The target is an HPt (histidine phosphotransfer) domain-containing protein from Aliivibrio, and the sequence used here may be just one domain of it. The site spans several helices and their adjoining loops, where methionine, leucine and aromatic side chains lie alongside acidic ones. The binder is an antibody Fv.

Target sequence: MINIEMLDDMFGGDKEITQQLFELYLEENATTGDIILTQYESNDLSALFHTSHTLSGALGNLCEMDILPKIKEIEAAAKTENTPNKETIDTVIEGLNKIKEQMRNHLSS

Starting design: VH: QLQLQESGPGLVKPSETLTLTCTVSGGSDDGLLEAYVWIRQPPGKGLEWIGHISSFGITIYNPSLKSRVTVSVDTSKNQFSLKLNSVAATDTALYYCARSWFDGNKKLKEIWGQGTLVTVSS VL: QSALTQPASVSGSPGQSITISCTGTSSDVRNLDYVSWYQQHPGKAPELMIYKVSKRASGVSDRFSGSKSGNTASLTISGLQAEDEADYYCSSYLPGAIKVFGGGTKLTVL

Predicted starting complex, target first:
């Protein structure tokens, strides 16, 4: 989950800045969970590394702290040409869907 | 330990451009939600926030300075910089750099440099 | 004019409690949920003491506390000590995440 409280602490509760950050994230990452699943199922570890590396940076910048360790596990496994644990993949995909819903709910409020 | 040090000219002529650099050393903290900040304090007076640049690359400036100020980061040198155009005597101040971030316990950390005096004199 | 108003000075005796106020002067400074307090000793950089109204920064004594009511935030220092003599600044935000400082308060310990 995105830590909205920490973002608000940095930007003084300014909703326009937070909205802009969530819109930028969703523009780039609304389908990233589906992409990860496809890369995992096709065993495309090079693509999986790139996707997980980029996603780790984006969520780190948004103070995501719950699934970020699991994304880093996927990144580390793919970097050394090892297939990540399916349970880790499923946890990340579920987490990304919850983050997407969190951001969309925030944007509609 | 994380340390910040301001550097730049101590004396600048009116209408010229002031450039200051802040060097970040002693830290390996991959902090969350970092901001790199410039603040100034005229001699014997209060603090004035100049602006910041966040780890997202978002810049926010004091509206009174916005037309003259640029903040930037050079990650290859572990530095961030302040550029203030068209300086006047009212820009004479002690200039501070600071780094703000959240640690692993979600607590706010903020470290300031020692400050550098800039005098604008004709 | 500053968006945040502080008294120019306050004083107290050792062992007393004192309070420094920080008042928003316009509707633009309505969200005092993100008020911070800084302590600055002469010749030194400011240090963050309190953030988000009432949260102490690491290493800050529990003699320092923050609160707010309406458009006024307050810093309270209990058990006043000589080393508390310093300048104190509040800060908050204007719309657009523009950070502003109050004018500062000189605390004298008599």
């Amino acid at each position: 989950m995105i830590n909205i409280e920490m973002l608000d602490d940095m930007f003084g509760g300014d909703k326009e800045i937070t909205q802009q950050l969530f819109e930028l994230y969703l523009e780039e990452n609304a389908t990233t969970g589906d992409i990860i699943l496809t890369q995992y199922e096709s065993n495309d570890l090079s693509a999986l590394f790139h996707t997980s590396h980029t996603l780790s940076g984006a969520l780190g910048n948004l103070c995501e702290m719950d699934i970020l360790p699991k994304i880093k596990e996927i990144e580390a496994a793919a970097k050394t040409e090892n297939t990540p644990n399916k349970e880790t993949i499923d946890t990340v995909i579920e987490g990304l869907n919850k983050i997407k819903e969190q951001m969309r709910n925030h944007l509609s409020s | 330990q994380l340390q910040l040090q301001e550097s730049g000219p101590g004396l600048v002529k009116p209408s010229e451009t002031l450039t200051l650099t802040c060097t970040v050393s002693g830290g390996s903290d991959d902090g969350l939600l970092e901001a790199y900040v410039w603040i100034r304090q005229p001699p014997g007076k209060g603090l004035e926030w100049i602006g910041h640049i966040s780890s997202f690359g978002i810049t926010i400036y004091n509206p009174s300075l916005k037309s003259r100020v640029t903040v930037s980061v050079d990650t290859s040198k572990n530095q961030f910089s302040l550029k203030l155009n068209s300086v006047a005597a009212t820009d004479t101040a002690l200039y501070y750099c600071a780094r703000s971030w959240f640690d692993g316990n979600k607590k706010l950390k903020e470290i300031w440099g020692q400050g550098t005096l800039v005098t604008v004199s004709s | 004019q500053s968006a945040l108003t502080q008294p120019a000075s306050v004083s107290g005796s050792p062992g007393q409690s004192i309070t420094i106020s920080c008042t928003g002067t316009s509707s633009d400074v309505r969200n005092l949920d993100y008020v911070s307090w800084y302590q600055q000793h002469p010749g030194k950089a400011p240090e963050l003491m309190i953030y988000k109204v009432s949260k102490r920064a690491s290493g800050v004594s529990d003699r320092f506390s923050g609160s707010k009511s309406g458009n006024t935030a307050s810093l309270t220092i209990s058990g006043l000590q000589a080393e508390d003599e310093a300048d104190y600044y509040c800060s908050s935000y204007l719309p657009g995440a523009i950070k502003v400082f109050g004018g500062g308060t000189k605390l004298t310990v008599l």

All structures here are computed, so every effect on binding is a prediction and not a measurement. Numbering runs sequentially along each chain, and binder residues are labeled heavy or light. Each variant is built on and compared with the working design, the best one up to that point.

Model output for heavy L32F shows essentially unaltered binding to the target. The leucine, in CDR-H1, rests against target M65. Phenylalanine keeps that contact and extends to target C63, but the added reach brings no clear benefit, and leucine stays.

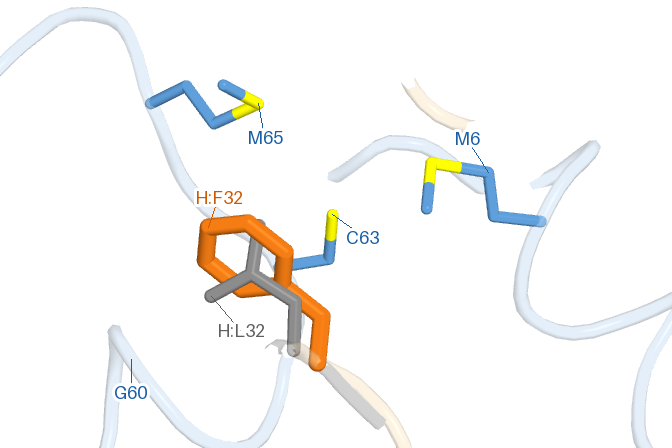
Heavy L32F near target M6, G60, C63 and M65, with the old side chain gray, the new one orange and target residues blue. Here and below, any dashes link polar atoms that lie close in one sampled model; the text follows the consensus of the predictions, so the two can differ.

Heavy K106M is evaluated for its effect on binding, and the prediction is neutral. Lysine and methionine at this CDR-H3 position both lie against target M6 and M65. This suggests that the lysine uses its hydrocarbon stem more than its charge. The change is set aside.

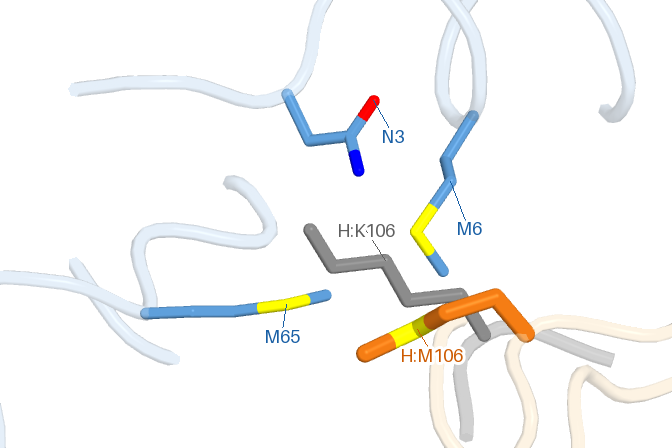
Heavy K106M with target N3, M6 and M65.

Light K55H is expected to leave affinity for the target intact. The CDR-L2 lysine forms a salt bridge with target E5, whereas the shorter, mostly uncharged histidine finds no lasting partner. That bridge seems to be worth little, as is common for ion pairs exposed to water. Lysine remains.

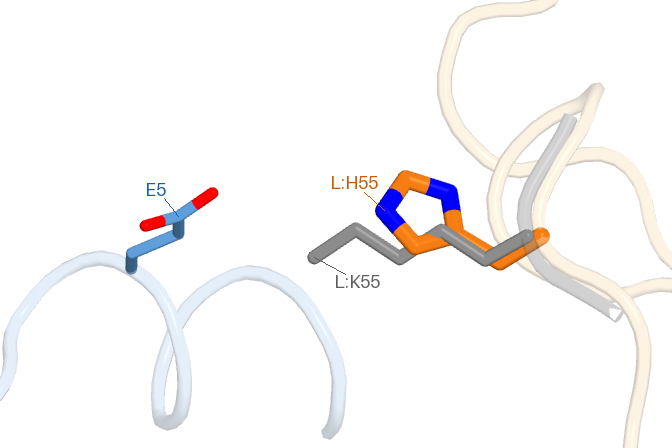
Light K55H with target E5.

Under heavy I60L, predicted binding is unaffected. Either side chain meets target F11 from CDR-H2. The two have the same size and differ in branching, which this contact apparently tolerates. The starting sequence is still the working design.

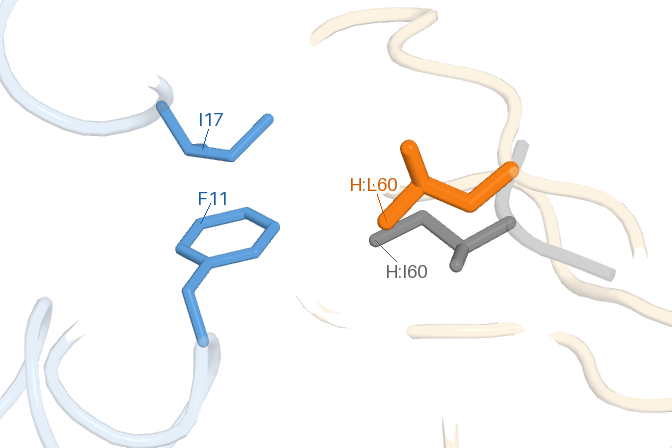
Heavy I60L with target F11 and I17.

Under heavy S54I, predicted affinity goes up sharply. The small, polar serine in CDR-H2 only grazes target M10 and F11, while isoleucine settles against the ring of target F11. CDR-H1 also engages more closely: heavy L32 reaches target G60, and heavy L33 gains contact with target F11 and a backbone-to-backbone hydrogen bond with target G60. Isoleucine probably fills an underpacked hydrophobic space and helps seat the neighboring loop. The change enters the working design.

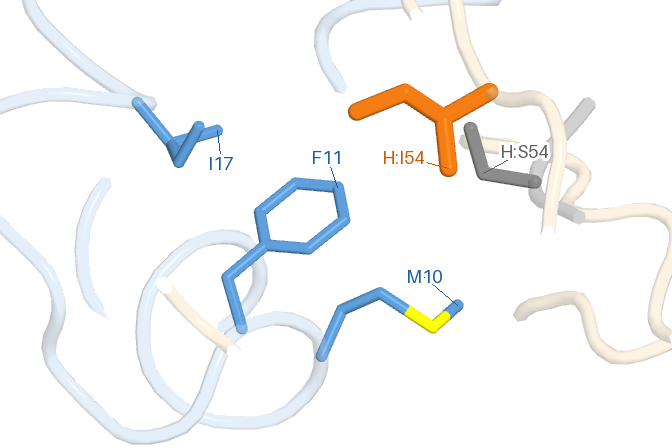
Heavy S54I with target M10, F11 and I17.

Heavy L108G is a predicted loss for binding. The CDR-H3 leucine leans on target M10, and glycine, having no side chain, makes no persistent contact. The cost may come from the missing hydrophobic packing, from a more flexible loop, or from both. Leucine is kept.

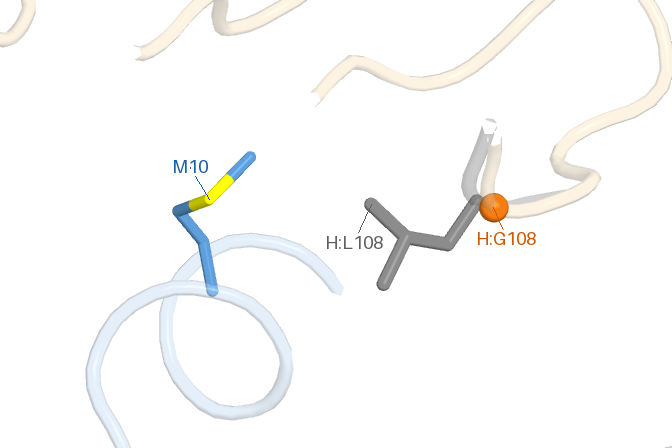
Heavy L108G with target M10.

Model output for light G96K indicates about the same binding as before. This CDR-L3 position hydrogen bonds to target D14 through its backbone, which lysine does just as glycine did. The added positive charge forms no salt bridge, so placing it near an acid is evidently not enough. Glycine stays.

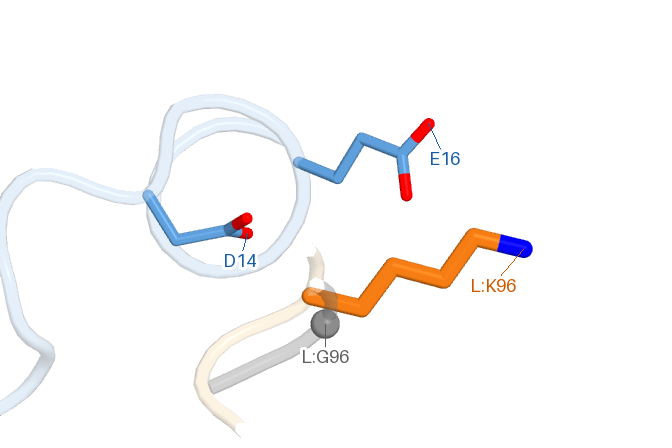
Light G96K with target D14 and E16.

Light K52F is evaluated for its effect on binding, and the prediction is unfavorable. The CDR-L2 lysine both lies against target D9 and pairs with its charge. Phenylalanine preserves the packing but cannot form the salt bridge, and a bridge from light K55 to the same aspartate also disappears. A carboxylate left beside a nonpolar ring, without a countercharge, is the likely penalty. The working design retains lysine.

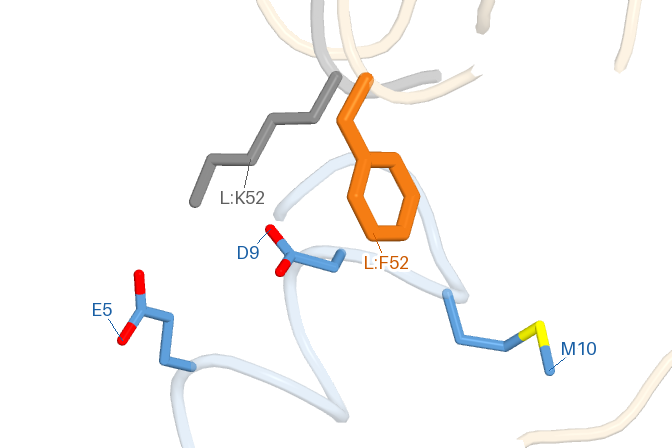
Light K52F with target E5, D9 and M10.

Heavy S55A is expected to leave affinity much as it is. The CDR-H2 serine touches target N61 and hydrogen bonds to its backbone. Alanine gives up the bond but maintains the contact, and the adjacent heavy F56 picks up target Y25. These effects may offset each other, and the variant is not carried forward.

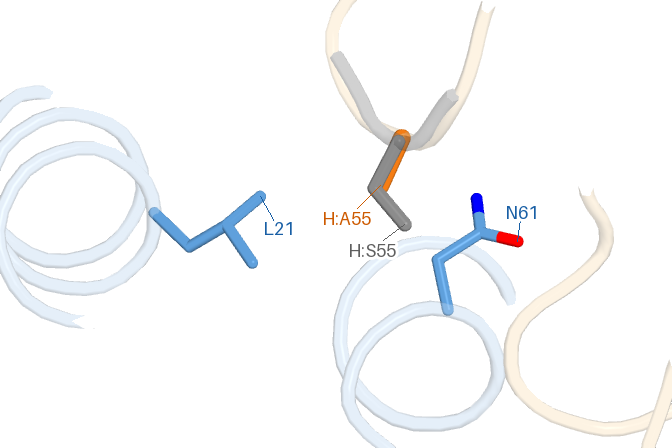
Heavy S55A with target L21 and N61.

Under heavy L33G, modeled binding is better. The CDR-H1 leucine contacts target L7, M10, F11 and C63, whereas glycine retains only the backbone hydrogen bond with target G60. Heavy S100 and heavy L108 also part from target M10, and light K55 loses its bridge to target D9, while heavy F56 gains target Y25. With so much lost, the contacts do not readily explain the result. Glycine may relieve crowding or let the loop make its backbone bond with less strain. The change joins heavy S54I in the working design.

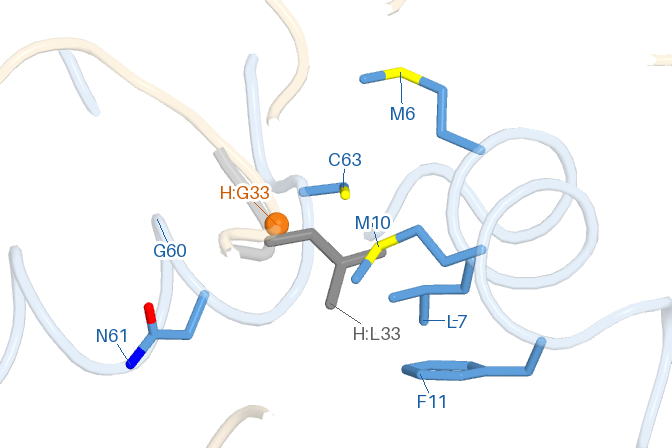
Heavy L33G with target M6, L7, M10, F11, G60, N61 and C63.

Under heavy S55A, now made in the presence of heavy G33, predicted affinity goes up. As before, alanine stays against target N61 and forfeits the hydrogen bond to its backbone, so the local contacts do not account for the different outcome. Perhaps the loops now sit in a way that suits a small nonpolar group better than a hydroxyl, which must shed water to bind. A change that is neutral in one background can thus be worth retesting in another. Alanine is adopted.

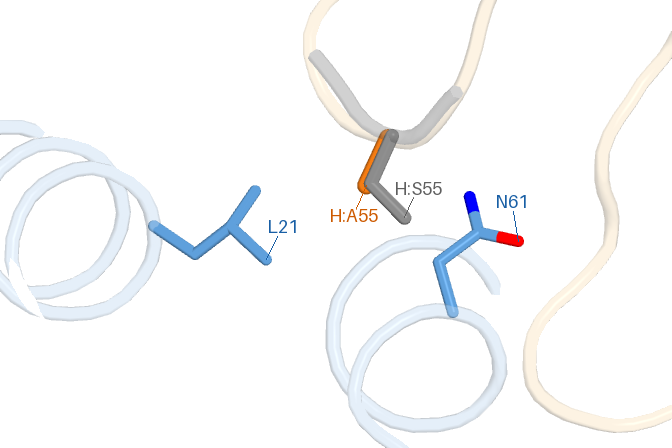
Heavy S55A in the heavy G33 background, with target L21 and N61.

Light K52R is computed to be binding-neutral. In the working design, this CDR-L2 lysine forms salt bridges with target E5 and D9, and arginine reproduces them. Heavy F102 also comes against target D9, and light K55 regains its bridge there, without evident benefit. Set beside the phenylalanine variant, this suggests that positive charge matters more here than the shape of the group carrying it. Lysine stays.

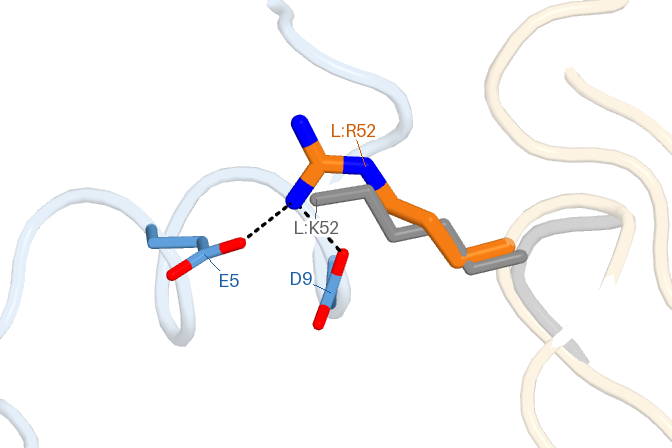
Light K52R with target E5 and D9.

Model output for heavy A55L shows impaired binding to the target. Alanine at this CDR-H2 position contacts only target N61, and leucine adds target L62. Although the new contact is hydrophobic, the larger side chain probably needs more room than the site offers. Alanine is retained.

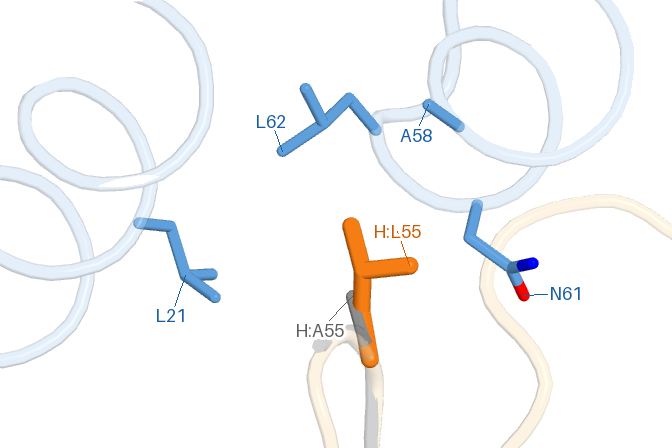
Heavy A55L with target L21, A58, N61 and L62.

Heavy A55I is evaluated for its effect on binding, and the computed call is unfavorable. Isoleucine reaches beyond target N61 to target L21 and A58. Elsewhere, heavy E34 gains a backbone hydrogen bond to target N61 and heavy F102 meets target D9, but heavy F56 loses target L62. Since leucine and isoleucine both fare worse despite touching more of the target, excess bulk is the simplest shared explanation. Alanine again remains.

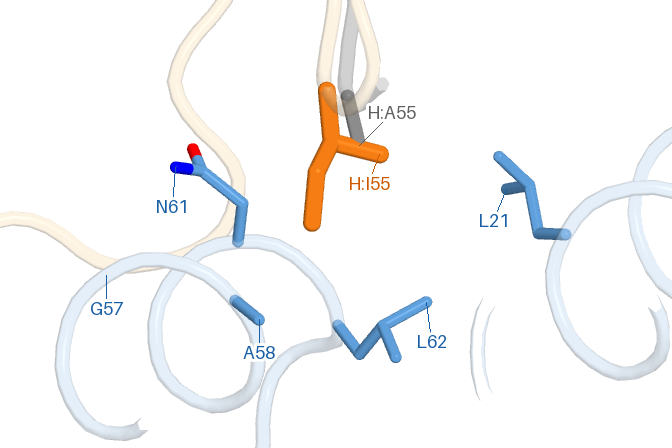
Heavy A55I with target L21, G57, A58, N61 and L62.

Light Y93D is expected to leave affinity for the target intact. The CDR-L3 tyrosine lies against target F11 and G12 and hydrogen bonds to the backbone of target M10. Aspartate lets go of target F11, stays against target G12 and bonds to that residue's backbone instead, while light K55 bridges to target D9. One set of interactions appears to substitute for the other, and tyrosine is kept.

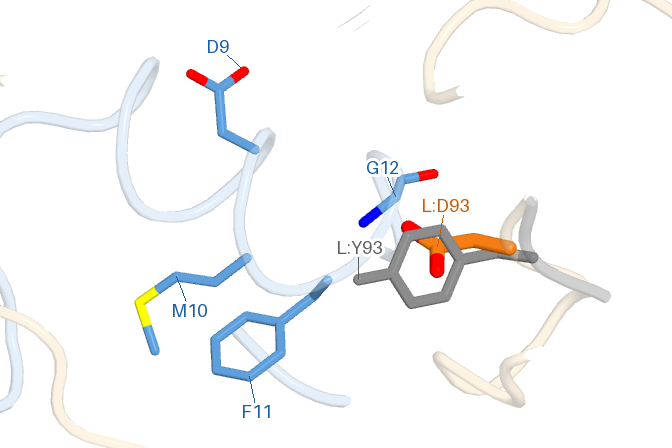
Light Y93D with target D9, M10, F11 and G12.

The best design overall carries heavy L33G + S54I + S55A, with the light chain unchanged. It is predicted to bind far better than the starting design, and its interface is modeled with confidence.

Final design: VH: QLQLQESGPGLVKPSETLTLTCTVSGGSDDGLGEAYVWIRQPPGKGLEWIGHIIAFGITIYNPSLKSRVTVSVDTSKNQFSLKLNSVAATDTALYYCARSWFDGNKKLKEIWGQGTLVTVSS VL: QSALTQPASVSGSPGQSITISCTGTSSDVRNLDYVSWYQQHPGKAPELMIYKVSKRASGVSDRFSGSKSGNTASLTISGLQAEDEADYYCSSYLPGAIKVFGGGTKLTVL

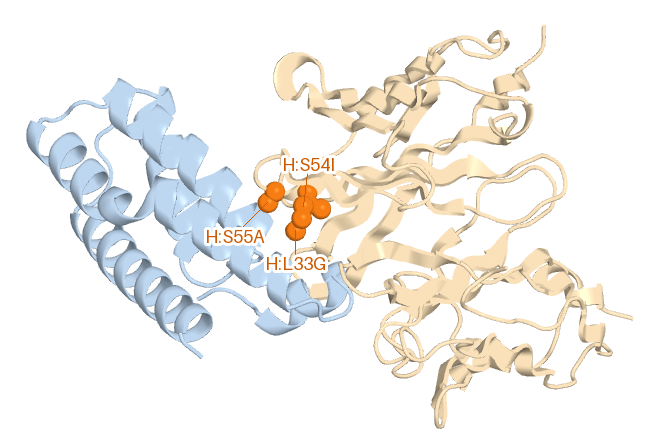
The whole final complex, with the target pale blue, the binder pale orange and the side chains that differ from the start as orange spheres.

Against this target, the predictions favor a closely fitted, hydrophobic CDR-H2. The largest gain comes from a branched nonpolar side chain, heavy I54, against target F11. Next to it, heavy position 55 does best with a small residue facing target N61, with alanine preferred once heavy G33 is present. That glycine holds target G60 through its backbone and is favored over leucine.

Heavy F56 and heavy I58 cover the patch around target L21 and L24, while heavy L32, F102 and K106 gather around target M6. Light Y34 lies along target D8, D9, G12 and G13, and the backbone of light G96 bonds to target D14. Of these, heavy F56, I58 and F102 and light Y34 are never varied, so their importance is inferred from contacts alone. Opposite target E5 and D9, the predictions favor a positive charge at light position 52, supplied by either lysine or arginine.

The changes to avoid are a nonpolar ring at light position 52, bulk at heavy position 55, and glycine at heavy position 108, where leucine may support the loop even without a lasting target contact. Across the site, the predictions favor side chains matched to the local space and charge over those that merely touch more of the target.